A binder for this site on the N-terminal domain of a gammaproteobacterial glutathione S-transferase faces a mixed chemical problem. Helices rich in aspartate and glutamate lie beside strands bearing aliphatic, aromatic and polar side chains, and any polar group that the binder covers needs a replacement for the water it loses.

The target sequence is: MADLNALSLYHKEHCPFCHKVRAVMTELKLDIPLVDMNANAEEWQRLQSEGGKGMVPCLRIDQGGETQWMYESDDIIEYLRDNFA

The starting binder is a nanobody (VHH): QVQLVESGGGLVQAGGSLRLACIASGRTRRLKIAAWFRQAPGKEREFVAAIELSEGSTYYGESVKGRFTISRDNAKNTVYLQMNRLKPEDTAVYFCAATEFYSRNLDSEKIYQFWGQGTQVTVSS

This is the structural model for those sequences.
Amino acid sequence: MADLNALSLYHKEHCPFCHKVRAVMTELKLDIPLVDMNANAEEWQRLQSEGGKGMVPCLRIDQGGETQWMYESDDIIEYLRDNFA
Amino acid sequence: QVQLVESGGGLVQAGGSLRLACIASGRTRRLKIAAWFRQAPGKEREFVAAIELSEGSTYYGESVKGRFTISRDNAKNTVYLQMNRLKPEDTAVYFCAATEFYSRNLDSEKIYQFWGQGTQVTVSS
Repeated sequence: MADLNALSLYHKEHCPFCHKVRAVMTELKLDIPLVDMNANAEEWQRLQSEGGKGMVPCLRIDQGGETQWMYESDDIIEYLRDNFA
Repeated sequence: QVQLVESGGGLVQAGGSLRLACIASGRTRRLKIAAWFRQAPGKEREFVAAIELSEGSTYYGESVKGRFTISRDNAKNTVYLQMNRLKPEDTAVYFCAATEFYSRNLDSEKIYQFWGQGTQVTVSS
């Protein structure tokens, strides 16, 4: 079972694909923390090194002591709808 | 939502080869990484190999590197483990695992969401 409290969204405010994900989060009333890449250089570096791509939006999942990453706005949206709708 | 079924296990003489298959069904589109783990009697489950399904990058445990090859056929939703030069210490139940997420710790069983029931491989001396 997916855990809402394990999630955070790496994003940029002006990114159209990030806006698509945030709009779905609002629609589903999901209170998922946002990590702004423009304000967090260290987190931008982490996304690139740990996730493997410096691309947003990216969903970060912290579960069982492991950090995991999901890229692509459409995949993220489908995941959110499948697990929290 | 995702089911994994292993096949291809059995009894084989030392020095022989086996090919395991893991067939995924259900909602498989978002799967990103598949892996094989194994567990010998009385031992902890051990990482064997992993493959990134989109790009085909492969990763191996030290004990099997050079002898085992992981591959995939995305059209058939199937992942394979070709096991060559088998040794008695390769005797174990082999499990297929998969996940929808990327992680740098591909050898950690904790990152895998879906698991098969396992298939027995027995290597006789």

Every structure here is a computed model, and every outcome is a prediction drawn from such models, not a measurement. Numbering runs sequentially along each chain and follows no antibody scheme.

In the starting design, the first baseline, CDR1 residues Arg27, Arg29, Arg30 and Lys32 form salt bridges with the target helix carrying Asp75, Glu78 and Asp82. CDR3 lies along the target strand from Glu66 to Tyr71. Each variant is made from the current baseline and compared with it.

The variant combining p.Glu100Leu and p.Ser103Arg greatly underperforms in silico. Both original CDR3 residues only graze the target, Glu100 at its Met70 and Tyr79, and Ser103 along its Glu66 to Gln68. The variant cannot be placed reliably, and such light contacts do not explain the loss.

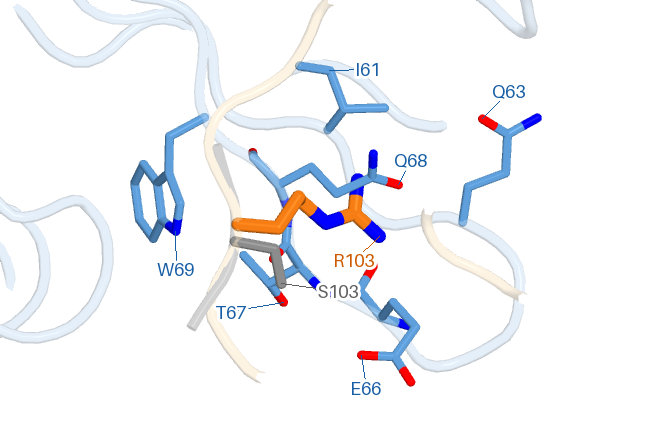
The p.Ser103Arg substitution is overlaid on the baseline pose near target Glu66, Thr67 and Gln68, with the old side chain gray, the new one orange and target residues blue. Each close-up shows one of several predicted models, with close polar atoms joined by dashes; the text goes by what most predictions agree on, which may be fewer bonds.

Together, p.Tyr102Lys, p.Asn105Glu and p.Ser108Gly are computed to be unfavorable. In CDR3, Lys102 keeps the backbone hydrogen bond to target Trp69 but loses the packing against target Tyr71. Positions 105 and 108 give up their hydrogen bonds to target Glu66, and the new Glu105 rests against that residue, where like charges may repel.

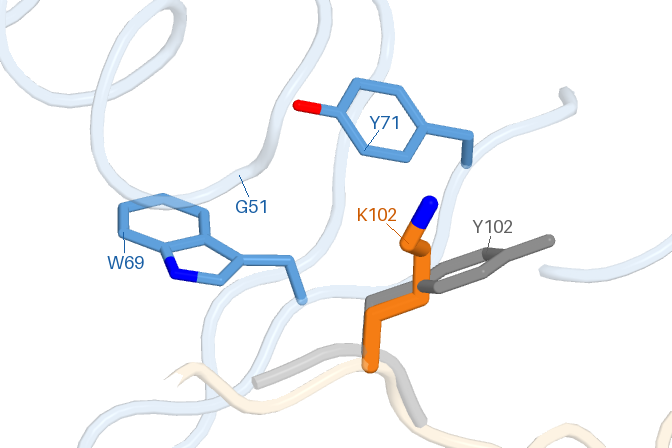
The p.Tyr102Lys substitution is shown with target Gly51, Trp69 and Tyr71.

With p.Arg27Asp, p.Arg30Pro and p.Ser103Leu, the nanobody is far less likely to bind, by the model. Both CDR1 arginines pair with target Glu78 and Asp82 in the baseline, whereas the variant has no dependable pose. Charge reversal and a backbone-constraining proline are plausible causes, though the CDR3 leucine may contribute.

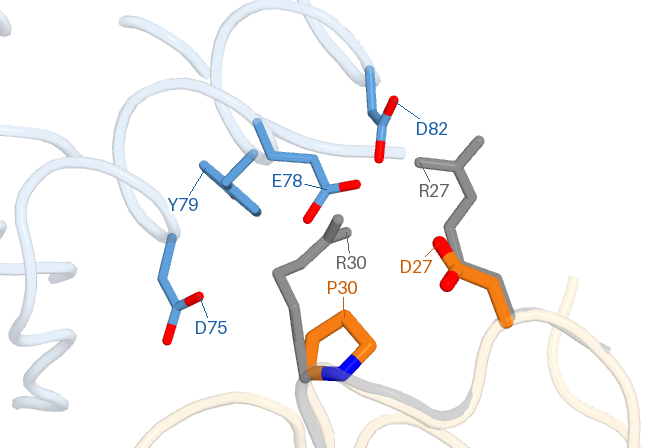
Overlaid on the baseline pose, p.Arg30Pro and p.Arg27Asp appear with target Asp75, Glu78, Tyr79 and Asp82.

The single substitution p.Phe101Trp is expected to enhance affinity greatly. In CDR3, Phe101 rests against target Ile61, Gln68, Met70 and Tyr79; tryptophan keeps these partners and also reaches Leu59 and Trp69. The larger indole probably fills this mostly hydrophobic patch between strands and helix more completely. This variant becomes the baseline.

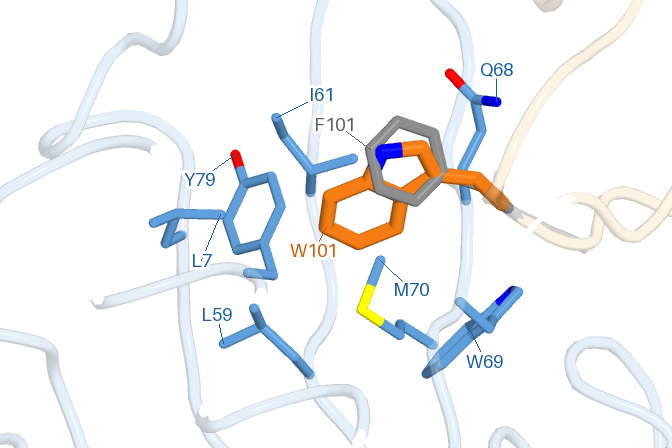
The p.Phe101Trp substitution is shown among target Leu59, Ile61, Gln68, Trp69, Met70 and Tyr79.

In CDR2, p.Ser54Arg is computed to be about neutral. The serine has no lasting contact, while arginine forms a salt bridge with target Asp75 but also approaches target Lys53. Attraction and repulsion may cancel, and the baseline stands.

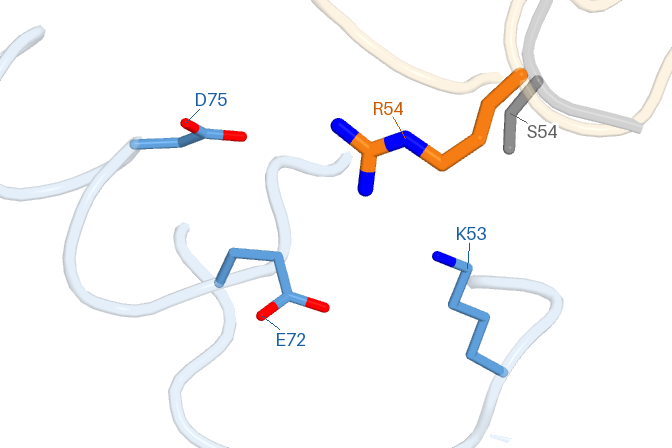
Target Lys53, Glu72 and Asp75 are drawn around p.Ser54Arg.

A variant carrying p.Lys32Arg, p.Trp101Phe and p.Arg104Lys underperforms in silico. Binder position 32 trades its salt bridge with target Asp75 for a glancing contact with Lys53, and position 104 still lies against target Glu50. Phe101 loses target Leu59 and Trp69, a likely cost because it reverses the earlier gain.

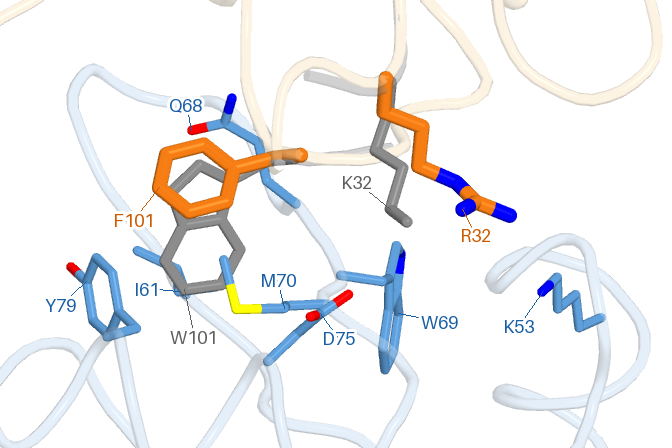
The substitutions p.Trp101Phe and p.Lys32Arg appear with target Lys53, Ile61, Met70, Asp75 and Tyr79.

Pairing p.Tyr102Ala with p.Ser108Tyr is expected to reduce affinity sharply. In the baseline, binder Tyr102 bonds through its backbone to target Trp69, and binder Ser108 hydrogen-bonds to target Glu66. No reliable complex emerges for the variant, so removing one aromatic ring and crowding in another both remain possible causes.

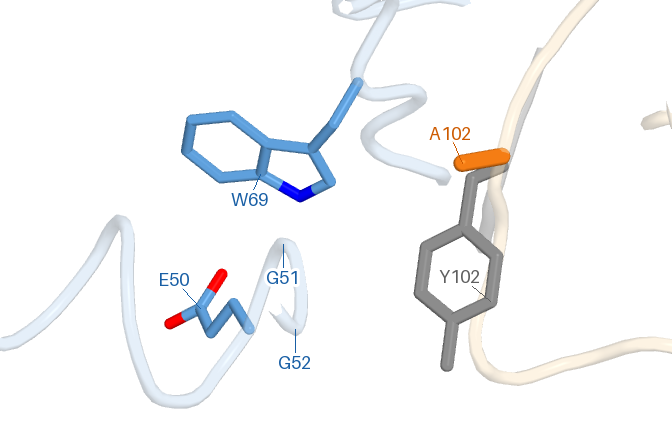
The p.Tyr102Ala substitution is shown beside target Glu50, Gly51, Gly52 and Trp69.

On its own, p.Lys32Arg leaves predicted affinity essentially unchanged. Arginine preserves the salt bridge to target Asp75, and binder Tyr102 picks up a contact with target Gly52. Either cation seems to serve here, and the substitution is not carried forward.

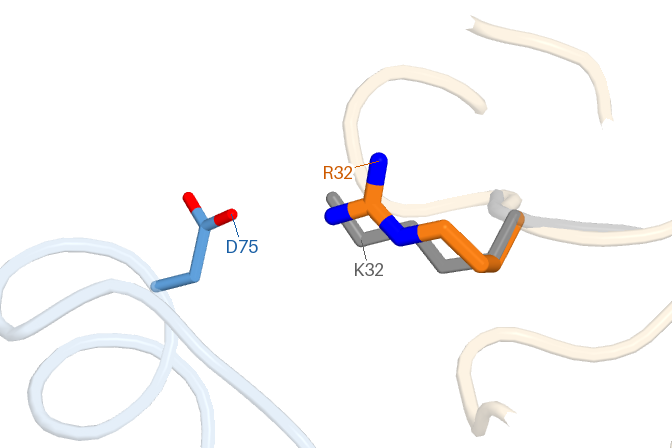
Target Asp75 is drawn beside p.Lys32Arg.

The combination of p.Arg27Lys, p.Ser103Gly and p.Arg104Lys outperforms the baseline in silico. Binder Lys27 keeps the salt bridge to target Asp82 but not to Glu78, Lys104 still packs against target Glu50, and Gly103 only brushes target Glu50, Thr67 and Trp69. These contacts do not explain the gain, although glycine may let CDR3 settle with less strain. All three substitutions enter the baseline.

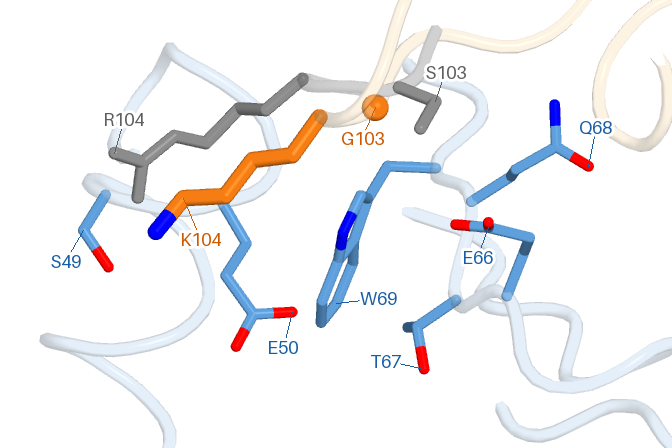
The substitutions p.Arg104Lys and p.Ser103Gly are shown with target Ser49, Glu50, Thr67 and Trp69.

Introducing p.Glu100Asp, p.Tyr102Phe and p.Lys110His is computed to be strongly unfavorable. In the baseline CDR3, Glu100 skims the target, Tyr102 engages target Trp69 and Tyr71, and Lys110 bonds to the backbone of target Gly64 while leaning on Glu66. The substitutions look conservative, yet the variant finds no trustworthy pose, and the cause is unresolved.

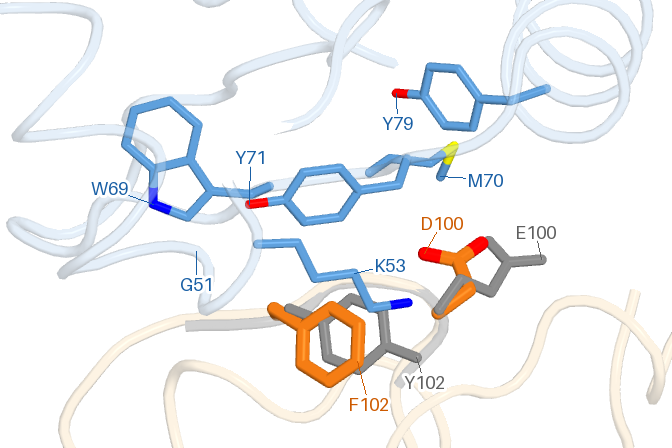
Laid onto the baseline pose, p.Tyr102Phe and p.Glu100Asp appear with target Trp69, Met70, Tyr71 and Tyr79.

By the model, p.Arg29Tyr makes binding much less likely. This CDR1 arginine forms salt bridges with target Asp75 and Glu78, whereas tyrosine only hydrogen-bonds to and packs against Glu78. Binder Arg30 also loses its contact with target Tyr79. A neutral hydroxyl apparently cannot replace a positive charge shared between these carboxylates.

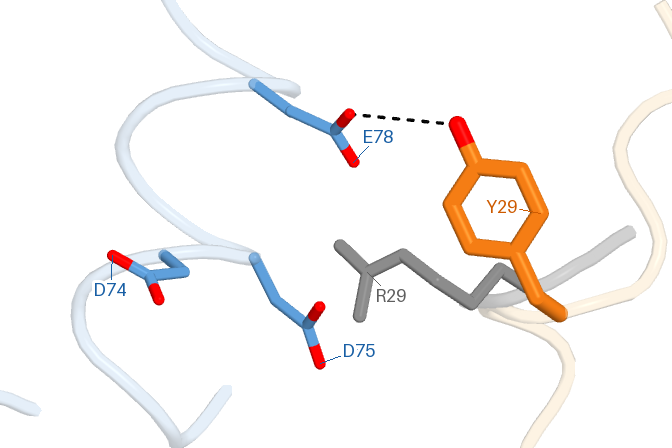
Target Asp74, Asp75 and Glu78 are drawn around p.Arg29Tyr.

The p.Lys110Ile variant performs about as well as the baseline in silico. Isoleucine cannot donate the lysine's hydrogen bond to target Gly64, but it packs against both Gly64 and Glu66, and binder Asn105 gains packing against that glutamate. The charge at this position therefore seems dispensable, though the baseline retains lysine.

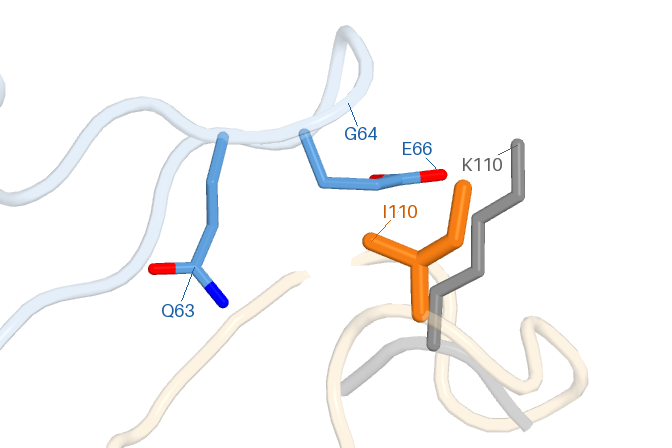
The p.Lys110Ile substitution is shown with target Gln63, Gly64 and Glu66.

Little change in affinity is expected from p.Tyr102Val with p.Asn105Arg. Val102 keeps the backbone bond and packs against target Trp69 and Tyr71, consistent with valine's preference for strands. Arg105 forms a salt bridge with target Glu66, while binder Ser108 loses its hydrogen bond there. Binder Trp101 and Lys110 add packing against target Leu7 and Gly64, respectively. Gains and losses may balance, and neither substitution is kept.

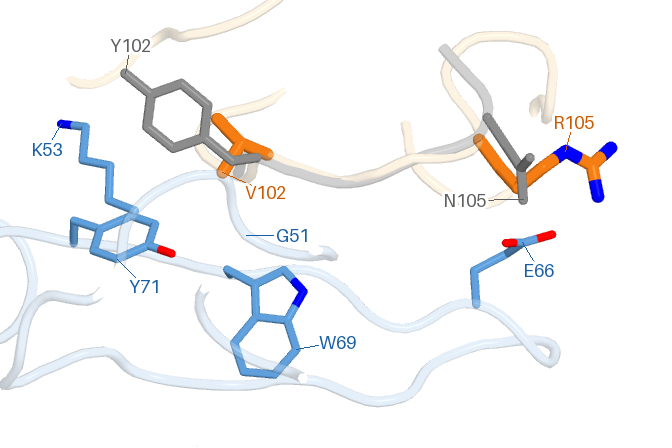
The substitutions p.Tyr102Val and p.Asn105Arg appear with target Glu66, Trp69 and Tyr71.

Combining p.Lys32Arg with p.Trp101Phe is expected to reduce affinity. Arg32 maintains the salt bridge to target Asp75, but Phe101 no longer reaches target Leu59, and extra packing by binder Asn105 and Lys110 does not compensate. Since p.Lys32Arg alone is neutral on the previous baseline, the smaller ring is the probable cause.

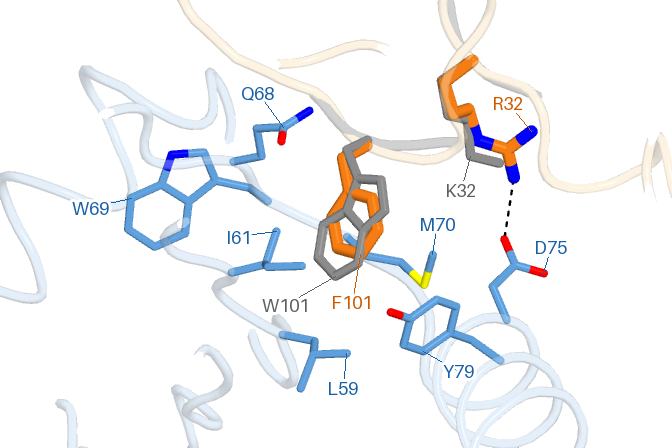
Target Leu59, Ile61, Met70, Asp75 and Tyr79 are drawn with p.Trp101Phe and p.Lys32Arg.

The variant with p.Arg29Thr and p.Thr99Phe underperforms by a wide margin in silico. It has no credible pose to inspect. Threonine cannot reproduce the salt bridges from Arg29 to target Asp75 and Glu78, which fits the result for tyrosine, but a bulky ring at CDR3 position 99, previously just grazing target Gln68, could also interfere.

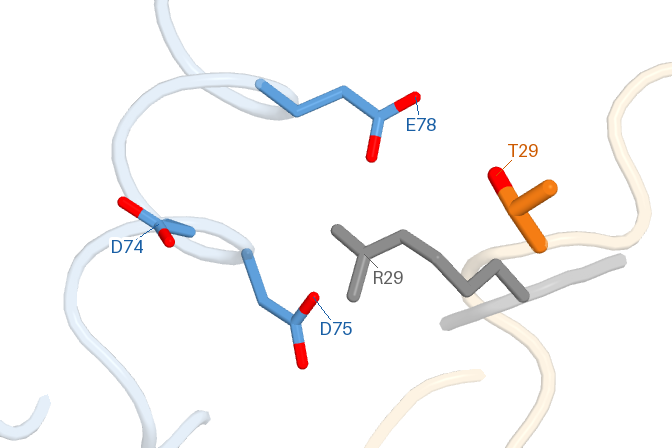
The p.Arg29Thr substitution is shown with target Asp74, Asp75 and Glu78.

With p.Tyr102Gln and p.Gly103Ala, binding is less likely, by the model. Gln102 bonds to and packs against target Trp69 but loses Tyr71, and Ala103 lightly touches target Thr67 and Gln68. Although binder Lys110 gains packing against target Gly64, Lys104 loses target Glu50 and Ile111 loses its backbone hydrogen bond to target Gln68. This pattern suggests a shift in how CDR3 sits.

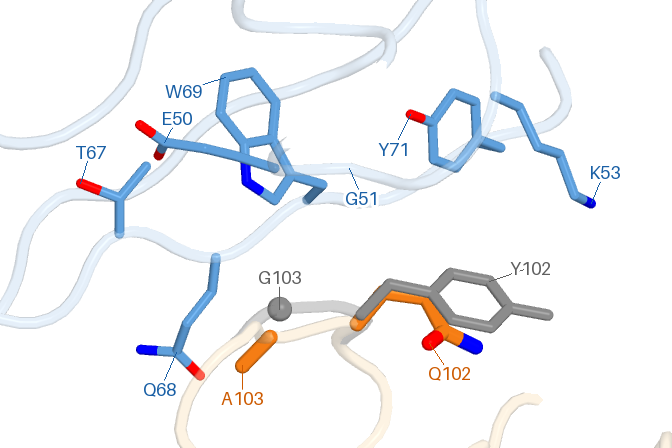
The substitutions p.Tyr102Gln and p.Gly103Ala appear with target Glu50, Gln68, Trp69 and Tyr71.

Made together, p.Lys32Arg and p.Ser54Arg are computed to be favorable. Arg32 holds the salt bridge to target Asp75, while Arg54, replacing an unengaged serine, just reaches target Glu72. Binder Glu55 gains a salt bridge with target Lys53, and binder Asn105 adds packing against target Glu66. Each substitution alone is neutral on an earlier baseline, so the benefit may arise from their joint rearrangement of charges or from the changed background. Both are carried forward.

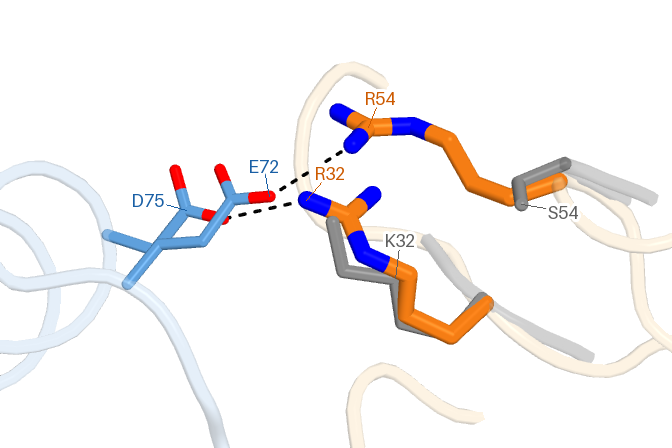
Target Glu72 and Asp75 are drawn with p.Lys32Arg and p.Ser54Arg.

The pair p.Tyr102His and p.Ile111Phe is expected to reduce affinity greatly. His102 preserves the contacts with target Trp69 and Tyr71. Phe111 keeps its backbone bond and packing with target Gln68 but loses the isoleucine's contact with Glu66. This small difference hardly explains so large an effect, and the baseline stands.

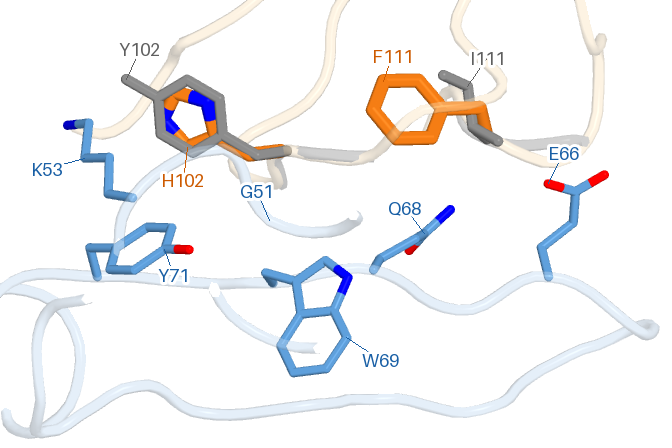
The substitutions p.Tyr102His and p.Ile111Phe are shown with target Glu66, Gln68, Trp69 and Tyr71.

The best design overall carries p.Arg27Lys, p.Lys32Arg, p.Ser54Arg, p.Phe101Trp, p.Ser103Gly and p.Arg104Lys. It far outperforms the starting nanobody in silico, and its interface is modeled with confidence.

Its sequence is: QVQLVESGGGLVQAGGSLRLACIASGKTRRLRIAAWFRQAPGKEREFVAAIELREGSTYYGESVKGRFTISRDNAKNTVYLQMNRLKPEDTAVYFCAATEWYGKNLDSEKIYQFWGQGTQVTVSS

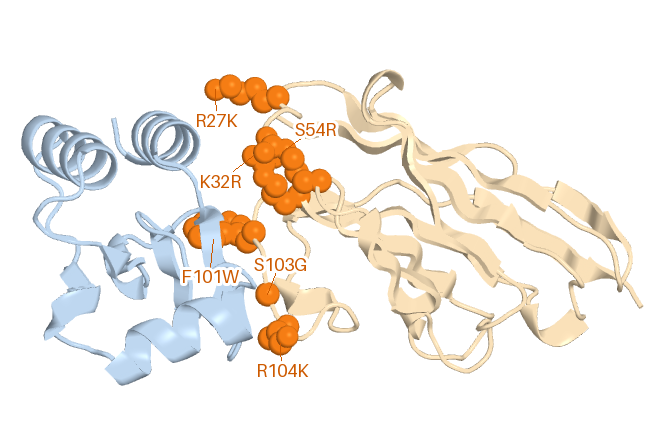
The whole final complex shows the target in pale blue and the binder in pale orange, with side chains that differ from the start as orange spheres.

Against this target, the predictions favor a large aromatic anchor beside a cluster of positive charges. At binder position 101, tryptophan is preferred to phenylalanine for covering the patch around target Leu59, Ile61, Met70 and Tyr79. Basic residues at binder positions 27, 29, 30 and 32 meet target Asp75, Glu78 and Asp82. The evidence is clearest for Arg29, while positions 27 and 32 accept lysine or arginine, and Arg32 is favored in company with Arg54.

Along the target strand, the favored designs pair the backbone of binder position 102 with target Trp69, using tyrosine or, in one combination, valine. They also offer hydrogen-bond donors to target Glu66 from positions 105 and 108, keep Ile111 against target Gln68, and carry Gly103 and Lys104, whose separate contributions are unknown. Binder position 110 tolerates isoleucine. The predictions argue against removing positive charge from CDR1 or shrinking the anchor and, less certainly because those substitutions come in groups, against placing an acid beside target Glu66 or adding bulk at binder positions 103, 108 and 111.